# Redesigning an antibody against a CbtA family toxin, one mutation at a time

The target is a CbtA family protein, the toxin of a toxin-antitoxin system, from *Serratia fonticola*; the sequence shown may be one domain of it.

Target sequence: METSRITHYQRLASVLLLQHYGLSLNDTDLADETVVAGLLANGTTVQEAINPLVEKFHCKRIGASADRPSPYLTEQDVLLAAAVLDSQEQ

Starting antibody, heavy (H:) and light (L:) variable domains, each numbered sequentially: VH: EVQLQESGPGLVKPSQSLSLTCTVTGYSITSDGEWNWLRQLPGNKLEWMGYINSKGSTLYNPSLKRRISITRDTSKNQFFLQLNSVTTEDTATYYCARSVSDKGDALDYWGQGTSVTVSS VL: DIQMTQTTSSLSASLGDRVTISCRASQDVYKFLNWYQQKPDGTVKLLIYYADKLESGVPSRFSGSGSGTDYSLTISNLDQDDIATYFCQQSYFYPVTFGGGTKLEIK

A model of the two together, with the target as the first chain:
């Protein structure tokens, strides 16, 4: 299995975008490996890469409620998405 | 088998430049991989300095960015470290190493290391 | 930068023992966590990559585990050849960073 950091970053972003916003990786510049390489070089987490896009484009979060009105990704969202990827790497 | 070997002067005076060579055998530095420089400072402090990849692009540790240059000579299958304006804090053992994406970007082959002292 | 912490700087054990060396990352490194052996002469060898994958030619008495921020290296059936310093290293974010090392001595 390919285990590059760039591919992993993209898979994590893809899960988060689809699950929480109904977006694909290709709807964003995160599909571009050169962009992702730059983010990794700067130590930018997937959360830090996606949340500015959510703000700029006023993305609505799937499953928003009174208990969770924020449209932004949290650390727990990323943790759960990473666990999903870990279960798929068997 | 891939082998890496560091070479260069073991003593450099403060404010001068440190120049090291890594000679690679058994694998072309243009085929694949990242060709890294690392150093071990006193107290077991391993520090990644930067790389030059198979396409000739470089990436440097921000802590060294204005002082470091990594270059290569593909005809000799060598890559080079230049660290400018050295101080005694640059005294370390210097290593070159390869990293590859199919091993989680781990450093799978290392040179034996070369000791460099910065002293008056 | 991602800080890698090995709280045990030195460890003394007997031949045949099993030891576990811990490593903690300051944030999730998604199993991009590697283990290296540095012999007393300064030579360095990859042991484990991607948290739990054994590098070719490394004895199976070495194993790695962990995820998220917490990782460990286990050395079973300690041998005289295992006298070394062991480093963890994350390879996900640049700059790639190392733990402070754990020196293993055999009594």
């Amino acid at each position: 299995m390919e285990t590059s950091r760039i591919t992993h970053y993209q898979r994590l972003a893809s899960v988060l975008l689809l699950q929480h916003y109904g977006l694909s990786l290709n709807d964003t510049d995160l599909a571009d490996e050169t962009v992702v390489a730059g983010l990794l070089a700067n130590g930018t987490t997937v959360q830090e890469a996606i949340n500015p896009l959510v703000e700029k484009f006023h993305c609505k979060r799937i499953g928003a409620s009174a208990d969770r009105p924020s449209p932004y990704l949290t650390e727990q969202d990323v943790l759960l998405a990473a666990a999903v990827l870990d279960s798929q790497e068997q | 088998e891939v082998q890496l070997q560091e070479s260069g002067p073991g003593l450099v005076k403060p404010s001068q430049s440190l120049s090291l060579t890594c000679t690679v055998t058994g694998y072309s530095i243009t085929s694949d991989g990242e060709w890294n420089w690392l150093r071990q400072l006193p107290g077991n402090k391993l520090e990644w300095m930067g790389y030059i990849n198979s396409k000739g692009s470089t990436l440097y540790n921000p802590s060294l960015k204005r002082r470091i240059s990594i270059t290569r000579d593909t005809s000799k299958n060598q890559f080079f470290l230049q660290l400018n304006s050295v101080t005694t804090e640059d005294t370390a053992t210097y290593y070159c190493a390869r990293s590859v994406s199919d091993k989680g970007d781990a450093l799978d082959y290392w040179g034996q290391g070369t000791s460099v002292t910065v002293s008056s | 930068d991602i800080q890698m912490t090995q709280t045990t700087s030195s460890l003394s054990a007997s031949l045949g023992d099993r030891v576990t060396i811990s490593c903690r990352a300051s944030q999730d490194v998604y199993k991009f966590l590697n283990w290296y052996q540095q012999k007393p002469d300064g030579t360095v060898k990859l042991l484990i990559y991607y948290a739990d994958k054994l590098e070719s030619g490394v004895p199976s008495r070495f194993s790695g585990s962990g995820s998220g921020t917490d990782y460990s290296l286990t050395i079973s059936n300690l041998d005289q050849d295992d006298i070394a310093t062991y480093f963890c290293q994350q390879s996900y974010f640049y700059p790639v960073t190392f733990g402070g090392g754990t020196k293993l001595e055999i009594k």

Every structure and every binding outcome here is a computational prediction; nothing was measured in the laboratory.

## L:F32S/Y94E

Two light-chain aromatics change here. L:Phe32, in CDR-L1, packs on target residues Thr3, Ser4, Arg5 and His8. L:Tyr94, in CDR-L3, packs on Arg5 and Ala41, hydrogen-bonds to Arg5, and pairs backbone to backbone with Leu40.

Where L:F32S/Y94E is made, this binder's predicted affinity slips a long way, so the starting antibody remains the best design so far. The model finds no binding pose it trusts, so the new contacts can't be read. A likely reason is the nonpolar surface given up when two large aromatics become a small serine and a charged glutamate. The pair can't be separated.

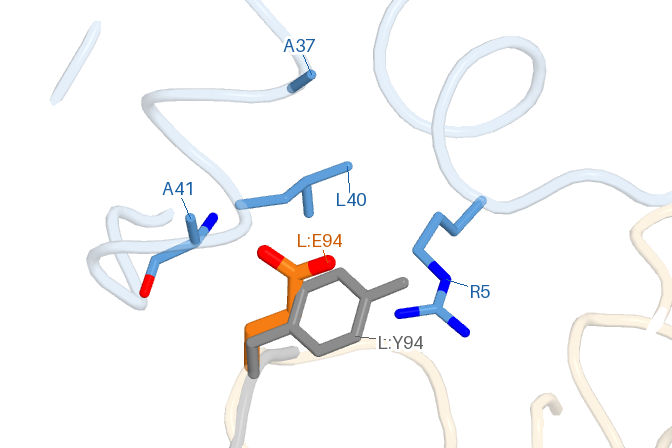
Close-up of L:Y94E laid onto the earlier design's pose, with the old side chain in gray, the new one in orange and target residues Arg5, Ala37, Leu40 and Ala41 in blue. Here and below, any dashes link polar atoms that lie close in one sampled model; the discussion ignores those that don't recur across predictions.

## L:S91N

L:Ser91 sits in CDR-L3, where its backbone hydrogen-bonds to the target's Arg5.

L:S91N yields a binder that, compared to the best design so far, is predicted to grip the target less firmly. Serine stays. The backbone bond to Arg5 survives in the mutant, so the listed contacts don't explain the loss. Asparagine is bulkier than serine, and the extra size may fit poorly here.

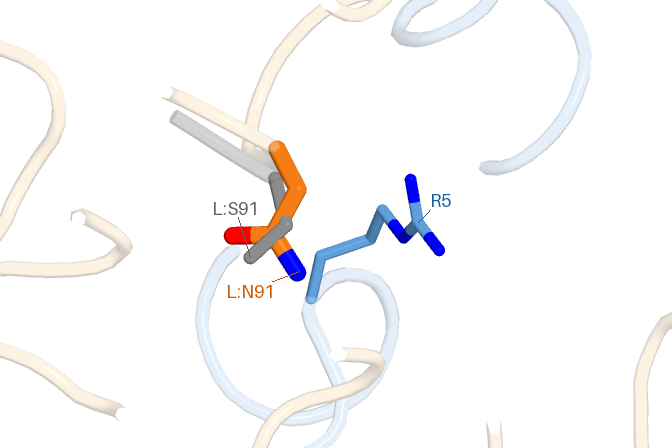
Close-up of L:S91N with target residue Arg5.

## L:Y30P/F93L

L:Tyr30, in CDR-L1, packs on the target's His8, Leu12 and Ala82. L:Phe93, in CDR-L3, packs on Leu40 and Gly43. Both mutations remove an aromatic ring.

Carrying L:Y30P/F93L, the modelled complex with the target appears far less stable than the best design so far, which is kept. Again there is no pose reliable enough to describe. Proline and leucine are both smaller than the rings they replace, so lost packing is a reasonable suspect, though the result doesn't say which position matters more.

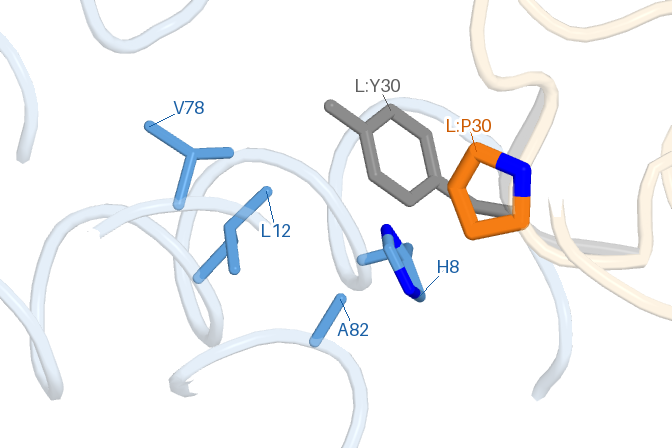
Close-up of L:Y30P laid onto the earlier design's pose, with target residues His8, Leu12, Val78 and Ala82.

## L:Y92E

L:Tyr92 is a busy CDR-L3 residue. It packs on the target's Arg5, His8, Tyr9 and Leu40, and its side chain also hydrogen-bonds to His8 and to the backbone of Tyr9.

Per the model, L:Y92E probably impairs recognition of the target, and the mutation is dropped. The antibody settles into a different pose, in which L:Glu92 hydrogen-bonds to Ser4 and to the backbone of Ile6, packs on Ile6, and pairs backbone to backbone with Arg5. These new polar contacts apparently don't make up for the broad packing of an aromatic ring, which glutamate can't supply.

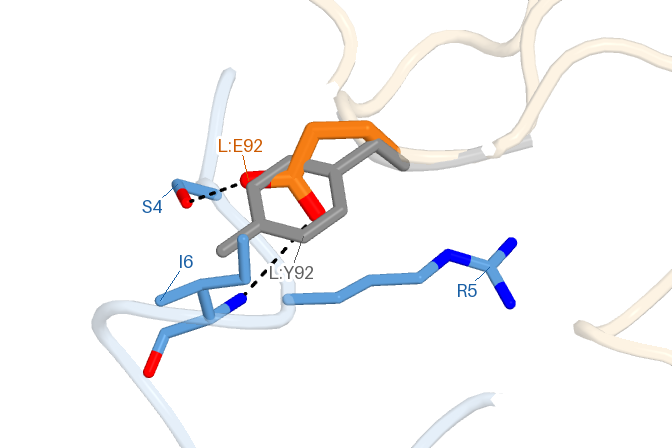
Close-up of L:Y92E, with the old binder laid onto the new pose and target residues Ser4, Arg5 and Ile6.

## H:G104L/L:Y50E

This mutant changes both chains. H:Gly104, in CDR-H3, uses its backbone to hydrogen-bond to the target's Thr3. L:Tyr50, in CDR-L2, hydrogen-bonds to Glu89.

With H:G104L/L:Y50E in place, the binder is predicted to underperform the best design so far, which doesn't change. H:Leu104 makes only slight contact with Ser4, and L:Glu50 holds on to nothing in particular. Placing a glutamate where the partner was Glu89 sets two negative charges near each other, a plausible cost, but the leucine may share the blame.

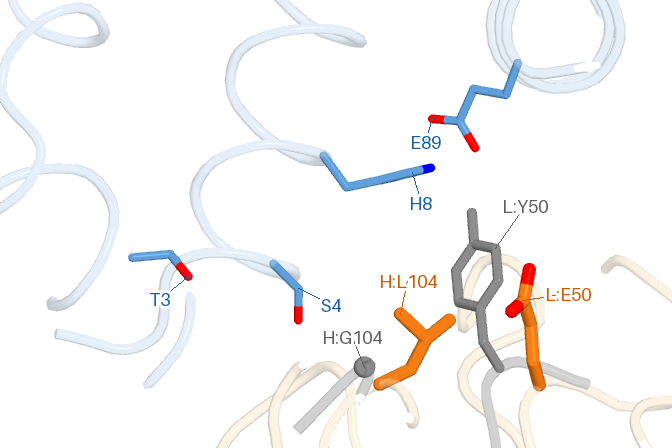
Close-up of L:Y50E and H:G104L with target residues Thr3, Ser4, His8 and Glu89.

## L:F93Y

Back to L:Phe93 in CDR-L3, packed on the target's Leu40 and Gly43. This mutation keeps the ring and adds a hydroxyl group.

Consider L:F93Y. Relative to the best design so far, the predicted affinity of this binder for the target is raised, and the mutant becomes the new best. L:Tyr93 packs on the same two residues, so the contacts don't account for the gain. Perhaps the hydroxyl suits a partly polar setting while the ring goes on packing.

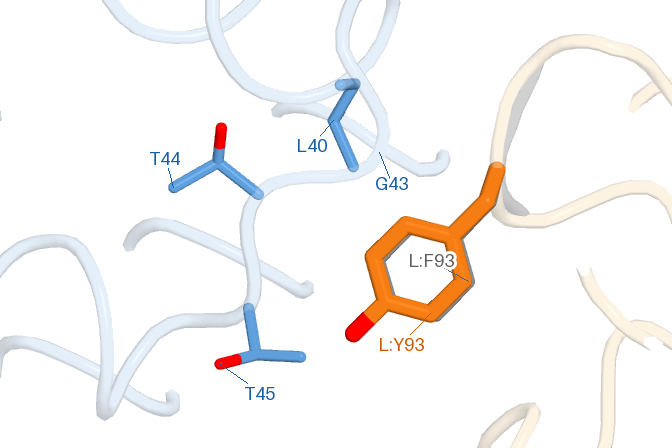
Close-up of L:F93Y with target residues Leu40, Gly43, Thr44 and Thr45.

## H:D102V/D105F

Two CDR-H3 aspartates become nonpolar. H:Asp102 has no steady contact with the target. H:Asp105 forms a salt bridge with Arg5, packs on it, and hydrogen-bonds to its backbone.

Where H:D102V/D105F is made, this binder's predicted affinity slips badly, and the mutant is set aside. No trustworthy pose emerges. Phenylalanine has no charge to offer Arg5, so the lost salt bridge is the natural suspect, but the valine at 102 keeps this from being a clean test.

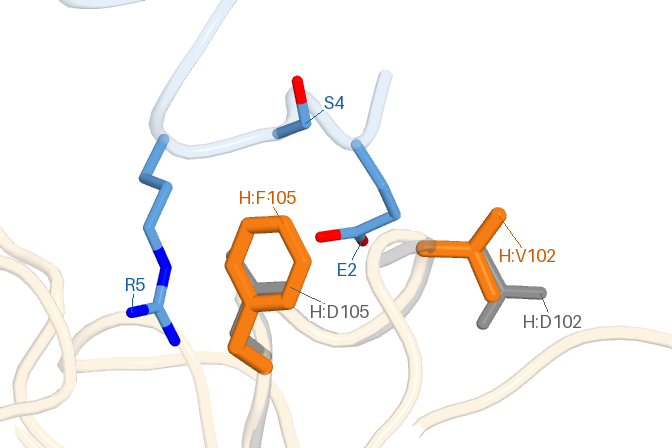
Close-up of H:D105F and H:D102V laid onto the earlier design's pose, with target residues Glu2, Ser4 and Arg5.

## L:D52S

L:Asp52 lies in CDR-L2, two positions along from L:Tyr50, and has no steady contact with the target.

L:D52S yields a binder that, compared to the best design so far, is predicted to grip the target more firmly, and it takes over as the best. L:Ser52 doesn't touch the target either, so no contact explains the improvement. One possibility is charge at a distance: with the aspartate gone, there is one less negative charge in the loop that meets the target's acidic Glu89.

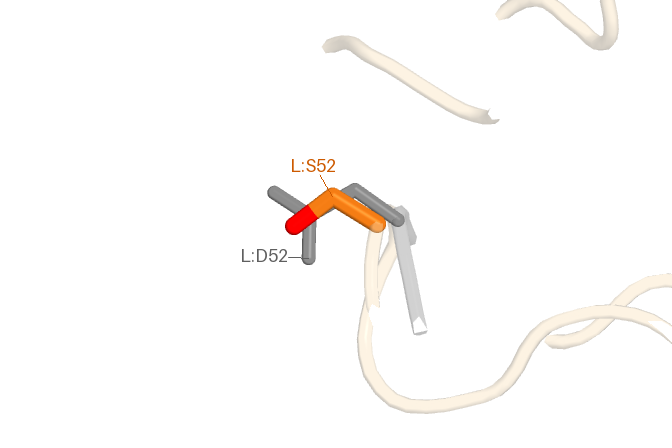
Close-up of L:D52S, where no target residue is close enough to be drawn.

## L:Y93H

L:Tyr93, now part of the best design so far, packs on the target's Leu40 and Gly43. Histidine is also a ring, but a smaller and more polar one.

Carrying L:Y93H, the modelled complex with the target appears far less stable than the best design so far, so tyrosine stays. The model doesn't commit to a pose. The likeliest explanation is that histidine covers Leu40 and Gly43 less well than a large, mostly nonpolar ring.

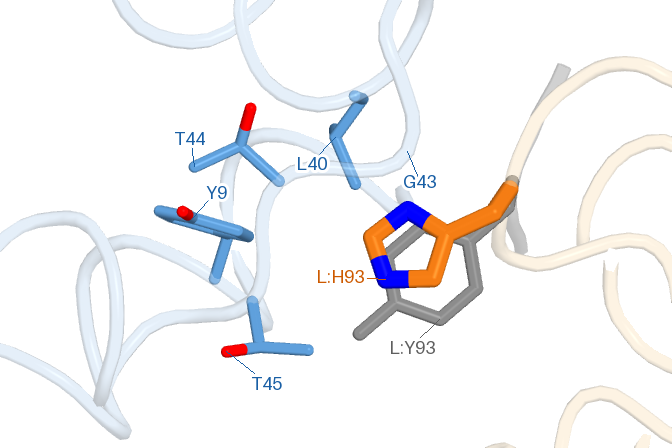
Close-up of L:Y93H with target residues Tyr9, Leu40, Gly43, Thr44 and Thr45.

## H:D105F

Here the mutation at H:Asp105 is made alone. The aspartate's salt bridge, hydrogen bond and packing all involve the target's Arg5.

Per the model, H:D105F probably impairs recognition of the target, and severely, so the aspartate is retained. This time there is a pose to read. H:Phe105 still packs on Arg5, but the salt bridge and hydrogen bond are gone. So are the backbone hydrogen bonds from H:Ser101 and H:Gly104 to Thr3 and the salt bridge from L:Lys31 to Glu89, while L:Tyr93 gains packing on Thr45. Packing on Arg5 seems a poor substitute for pairing with its positive charge.

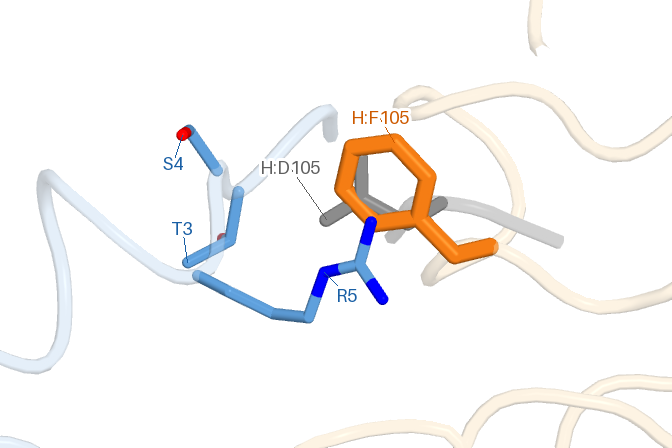
Close-up of H:D105F with target residues Thr3, Ser4 and Arg5.

## H:D105F/L:V29I

The same heavy-chain mutation is now joined by one in CDR-L1. H:Asp105 pairs with the target's Arg5 as before, while L:Val29 has no steady contact with the target.

With H:D105F/L:V29I in place, the binder is predicted to underperform the best design so far by a wide margin, and nothing is carried forward. The pose is too uncertain to interpret. Losing the negative charge opposite Arg5 is again the probable cause; the effect of isoleucine can't be judged from this mutant.

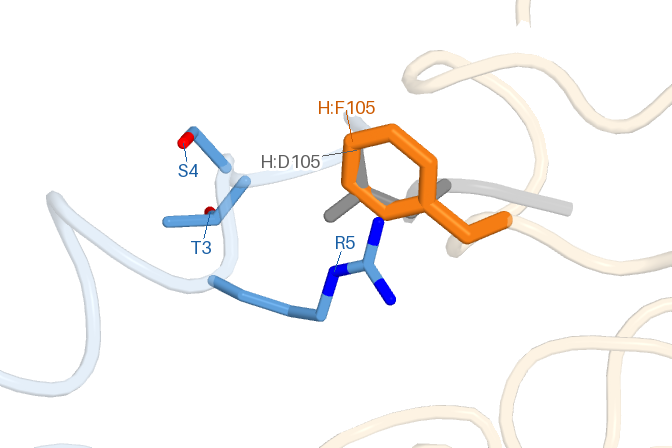
Close-up of H:D105F with target residues Thr3, Ser4 and Arg5.

## L:Y93P

L:Tyr93 is tested again, this time with proline, which has no aromatic ring to lay on the target's Leu40 and Gly43.

Consider L:Y93P. Relative to the best design so far, the predicted affinity of this binder for the target is lowered a great deal, and tyrosine is kept. L:Pro93 only grazes Leu40 and Gly43. Elsewhere, L:Tyr50 gains packing on Thr3, but H:Asp105 loses its hydrogen bond to the backbone of Arg5. The small side chain probably leaves too much of the tyrosine's packing unreplaced.

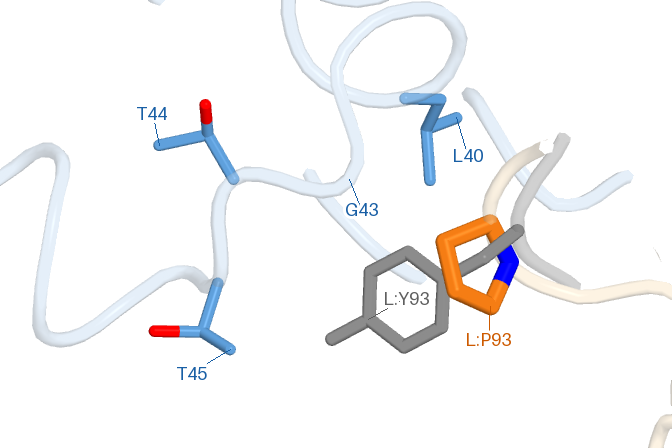
Close-up of L:Y93P with target residues Leu40, Gly43, Thr44 and Thr45.

## H:G104E/L:Y94L

H:Gly104 hydrogen-bonds to the target's Thr3 through its backbone. L:Tyr94 packs on Arg5 and Ala41, hydrogen-bonds to Arg5, and pairs with Leu40 through the backbone.

Where H:G104E/L:Y94L is made, this binder's predicted affinity climbs, and the double mutant becomes the best design so far. L:Leu94 keeps the packing and the backbone pairing but not the hydrogen bond to Arg5. H:Glu104 touches Ser4 only lightly. The backbone bonds to Thr3 from H:104 and H:Ser101 disappear, as does L:Phe32's packing on Thr3. In exchange, H:Asp105 now packs on Thr3 and Ser4 and hydrogen-bonds to the backbone of Ser4. Those added contacts may explain the gain, but neither mutation can claim it alone.

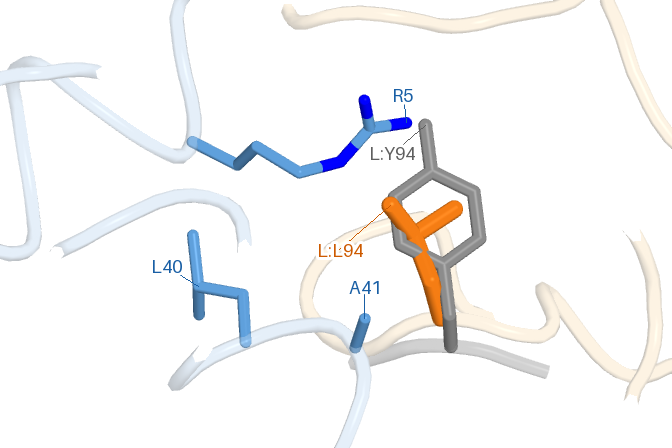
Close-up of L:Y94L with target residues Arg5, Leu40 and Ala41.

## H:E104G/D105F

One mutation returns H:104 to glycine, and the other replaces H:Asp105. H:Glu104 has only a light touch on the target's Ser4, whereas H:Asp105 packs on Thr3, Ser4 and Arg5, hydrogen-bonds to the backbone of Ser4 and Arg5, and forms the salt bridge with Arg5.

H:E104G/D105F yields a binder that, compared to the best design so far, is predicted to grip the target far less firmly, so both original residues stay. No dependable pose is available. The loss fits the removal of the charge that pairs with Arg5, though glycine may contribute.

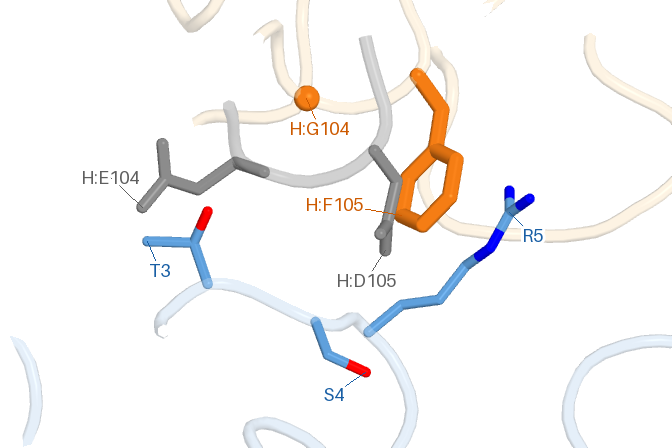
Close-up of H:D105F and H:E104G with target residues Thr3, Ser4 and Arg5.

## H:S57T/L:K53R

Both mutations are conservative, and both sit in second CDR loops. Neither H:Ser57 nor L:Lys53 has a steady contact with the target.

Carrying H:S57T/L:K53R, the modelled complex with the target appears about as stable as the best design so far, which is left as it is. The new threonine and arginine make no steady contact either. Similar side chains away from the working contacts would be expected to change little.

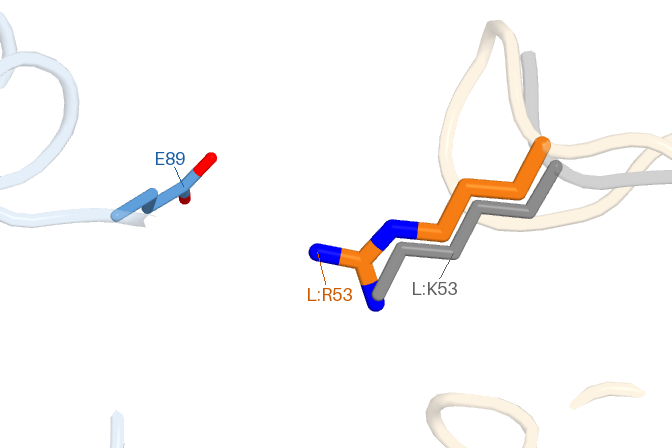
Close-up of L:K53R with target residue Glu89.

## H:S101Q/L:L94Y

H:Ser101, in CDR-H3, packs on the target's Thr3. L:Leu94 packs on Arg5 and Ala41 and pairs with Leu40 through the backbone; this mutation brings back the original tyrosine.

Per the model, H:S101Q/L:L94Y probably impairs recognition of the target, and neither mutation is kept. H:Gln101 still packs on Thr3, and L:Tyr94 regains its hydrogen bond to Arg5. But H:Glu34 loses a salt bridge with Arg5, and H:Asp105 loses its packing on Thr3 and its hydrogen bond to the Ser4 backbone. One regained hydrogen bond probably doesn't offset those losses, whichever mutation causes them.

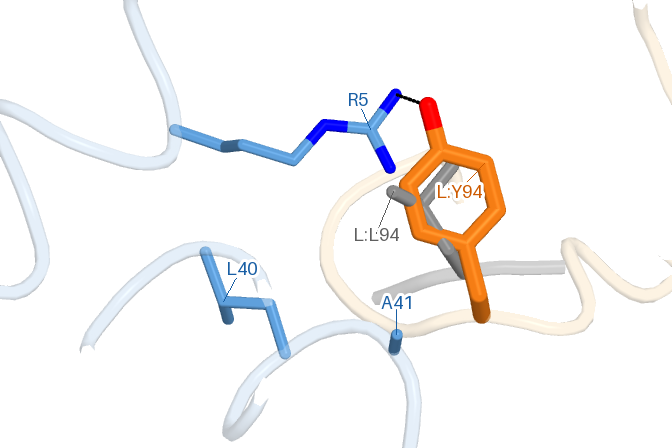
Close-up of L:L94Y with target residues Arg5, Leu40 and Ala41.

## H:D105M/L:L94N

This pair trades the H:Asp105 charge for a nonpolar methionine, and the nonpolar L:Leu94 for a polar asparagine. The aspartate contacts the target's Thr3, Ser4 and Arg5; the leucine packs on Arg5 and Ala41.

With H:D105M/L:L94N in place, the binder is predicted to underperform the best design so far, which stands. H:Met105 packs only on Thr3. L:Asn94 hydrogen-bonds to Arg5 and keeps the backbone pairing with Leu40, but its packing is gone, as is the salt bridge from H:Glu34 to Arg5. Fewer negative partners for Arg5 is a likely part of the problem.

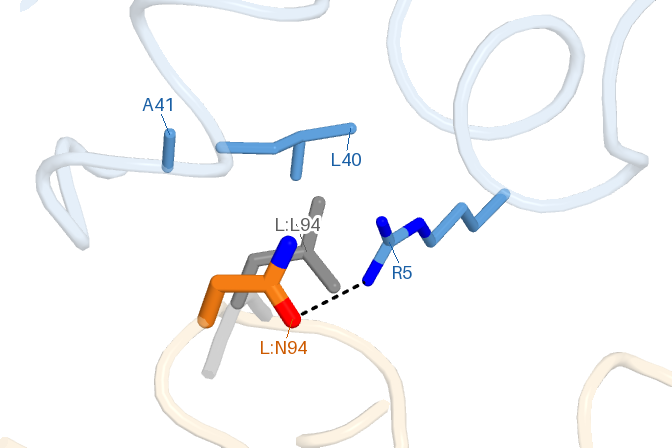
Close-up of L:L94N with target residues Arg5, Leu40 and Ala41.

## H:L59S

H:Leu59, in CDR-H2, packed on the target's Ala41 in the starting antibody, but in the best design so far it makes only slight contact there.

Consider H:L59S. Relative to the best design so far, the predicted affinity of this binder for the target is neither raised nor lowered to any clear degree, and leucine is retained. H:Ser59 has no steady contact, and L:Leu94 loses its packing on Arg5. The leucine probably had little left to lose at this position.

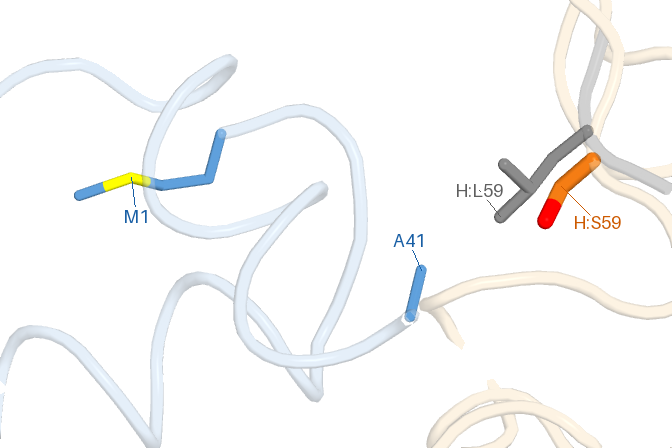
Close-up of H:L59S with target residues Met1 and Ala41.

## The overall best design

The overall best is the mutant that combines L:F93Y, L:D52S, H:G104E and L:Y94L. It is predicted to bind far better than the starting antibody, and its modelled interface is a confident one.

Final antibody: VH: EVQLQESGPGLVKPSQSLSLTCTVTGYSITSDGEWNWLRQLPGNKLEWMGYINSKGSTLYNPSLKRRISITRDTSKNQFFLQLNSVTTEDTATYYCARSVSDKEDALDYWGQGTSVTVSS VL: DIQMTQTTSSLSASLGDRVTISCRASQDVYKFLNWYQQKPDGTVKLLIYYASKLESGVPSRFSGSGSGTDYSLTISNLDQDDIATYFCQQSYYLPVTFGGGTKLEIK

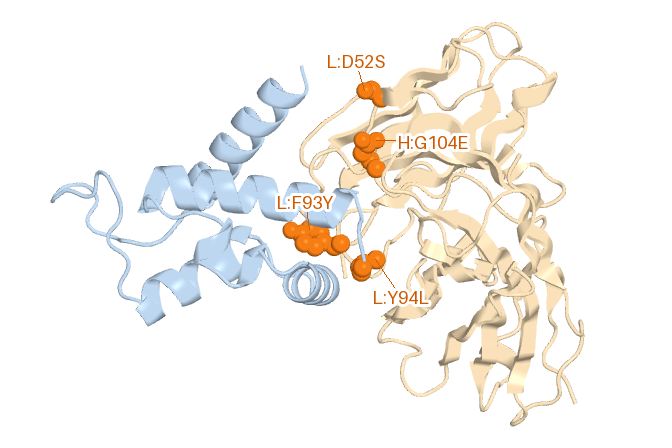
The whole final complex, with the target in pale blue, the binder in pale orange and the side chains that differ from the start as orange spheres.

## What this target wants from a binder

The target's Arg5 is the center of the modelled interface, and the predictions favor meeting it with negative charge. H:Asp105 does this most clearly: phenylalanine alone there is predicted to be very costly, and every other mutant that replaces the aspartate also does worse. H:Glu34 adds a second salt bridge to Arg5 in the final model, though it was never mutated.

Beside Arg5, the predictions favor a large aromatic residue at L:93, over Leu40 and Gly43. Tyrosine does better than phenylalanine, while histidine and proline are both predicted to be far worse. L:Tyr92 also looks worth keeping for its packing on Arg5, His8, Tyr9 and Leu40, since glutamate there is predicted to weaken binding. At L:91, small serine is preferred to asparagine.

Other lessons are less certain because mutations came in pairs. Aromatics at L:30 and L:32 look valuable, with packing that reaches His8. Leucine at L:94 is in the best design, and the mutants with glutamate, tyrosine or asparagine there all do worse, but always with a second mutation. Glutamate at H:104 is similarly unproven by itself.

Around the target's Asp86 and Glu89, the predictions lean away from added negative charge. L:Lys31 forms salt bridges with both in the final model, L:Tyr50 bonds to Glu89, and replacing L:Asp52 with serine helps even without a contact. The glutamate tested at L:50 points the same way, though it had a partner mutation.

Finally, H:57, L:53 and H:59 appear tolerant of the changes tried. For this target, the predictions favor protecting the acid that meets Arg5 and the aromatic cluster of the light chain first, and exploring the edges afterward.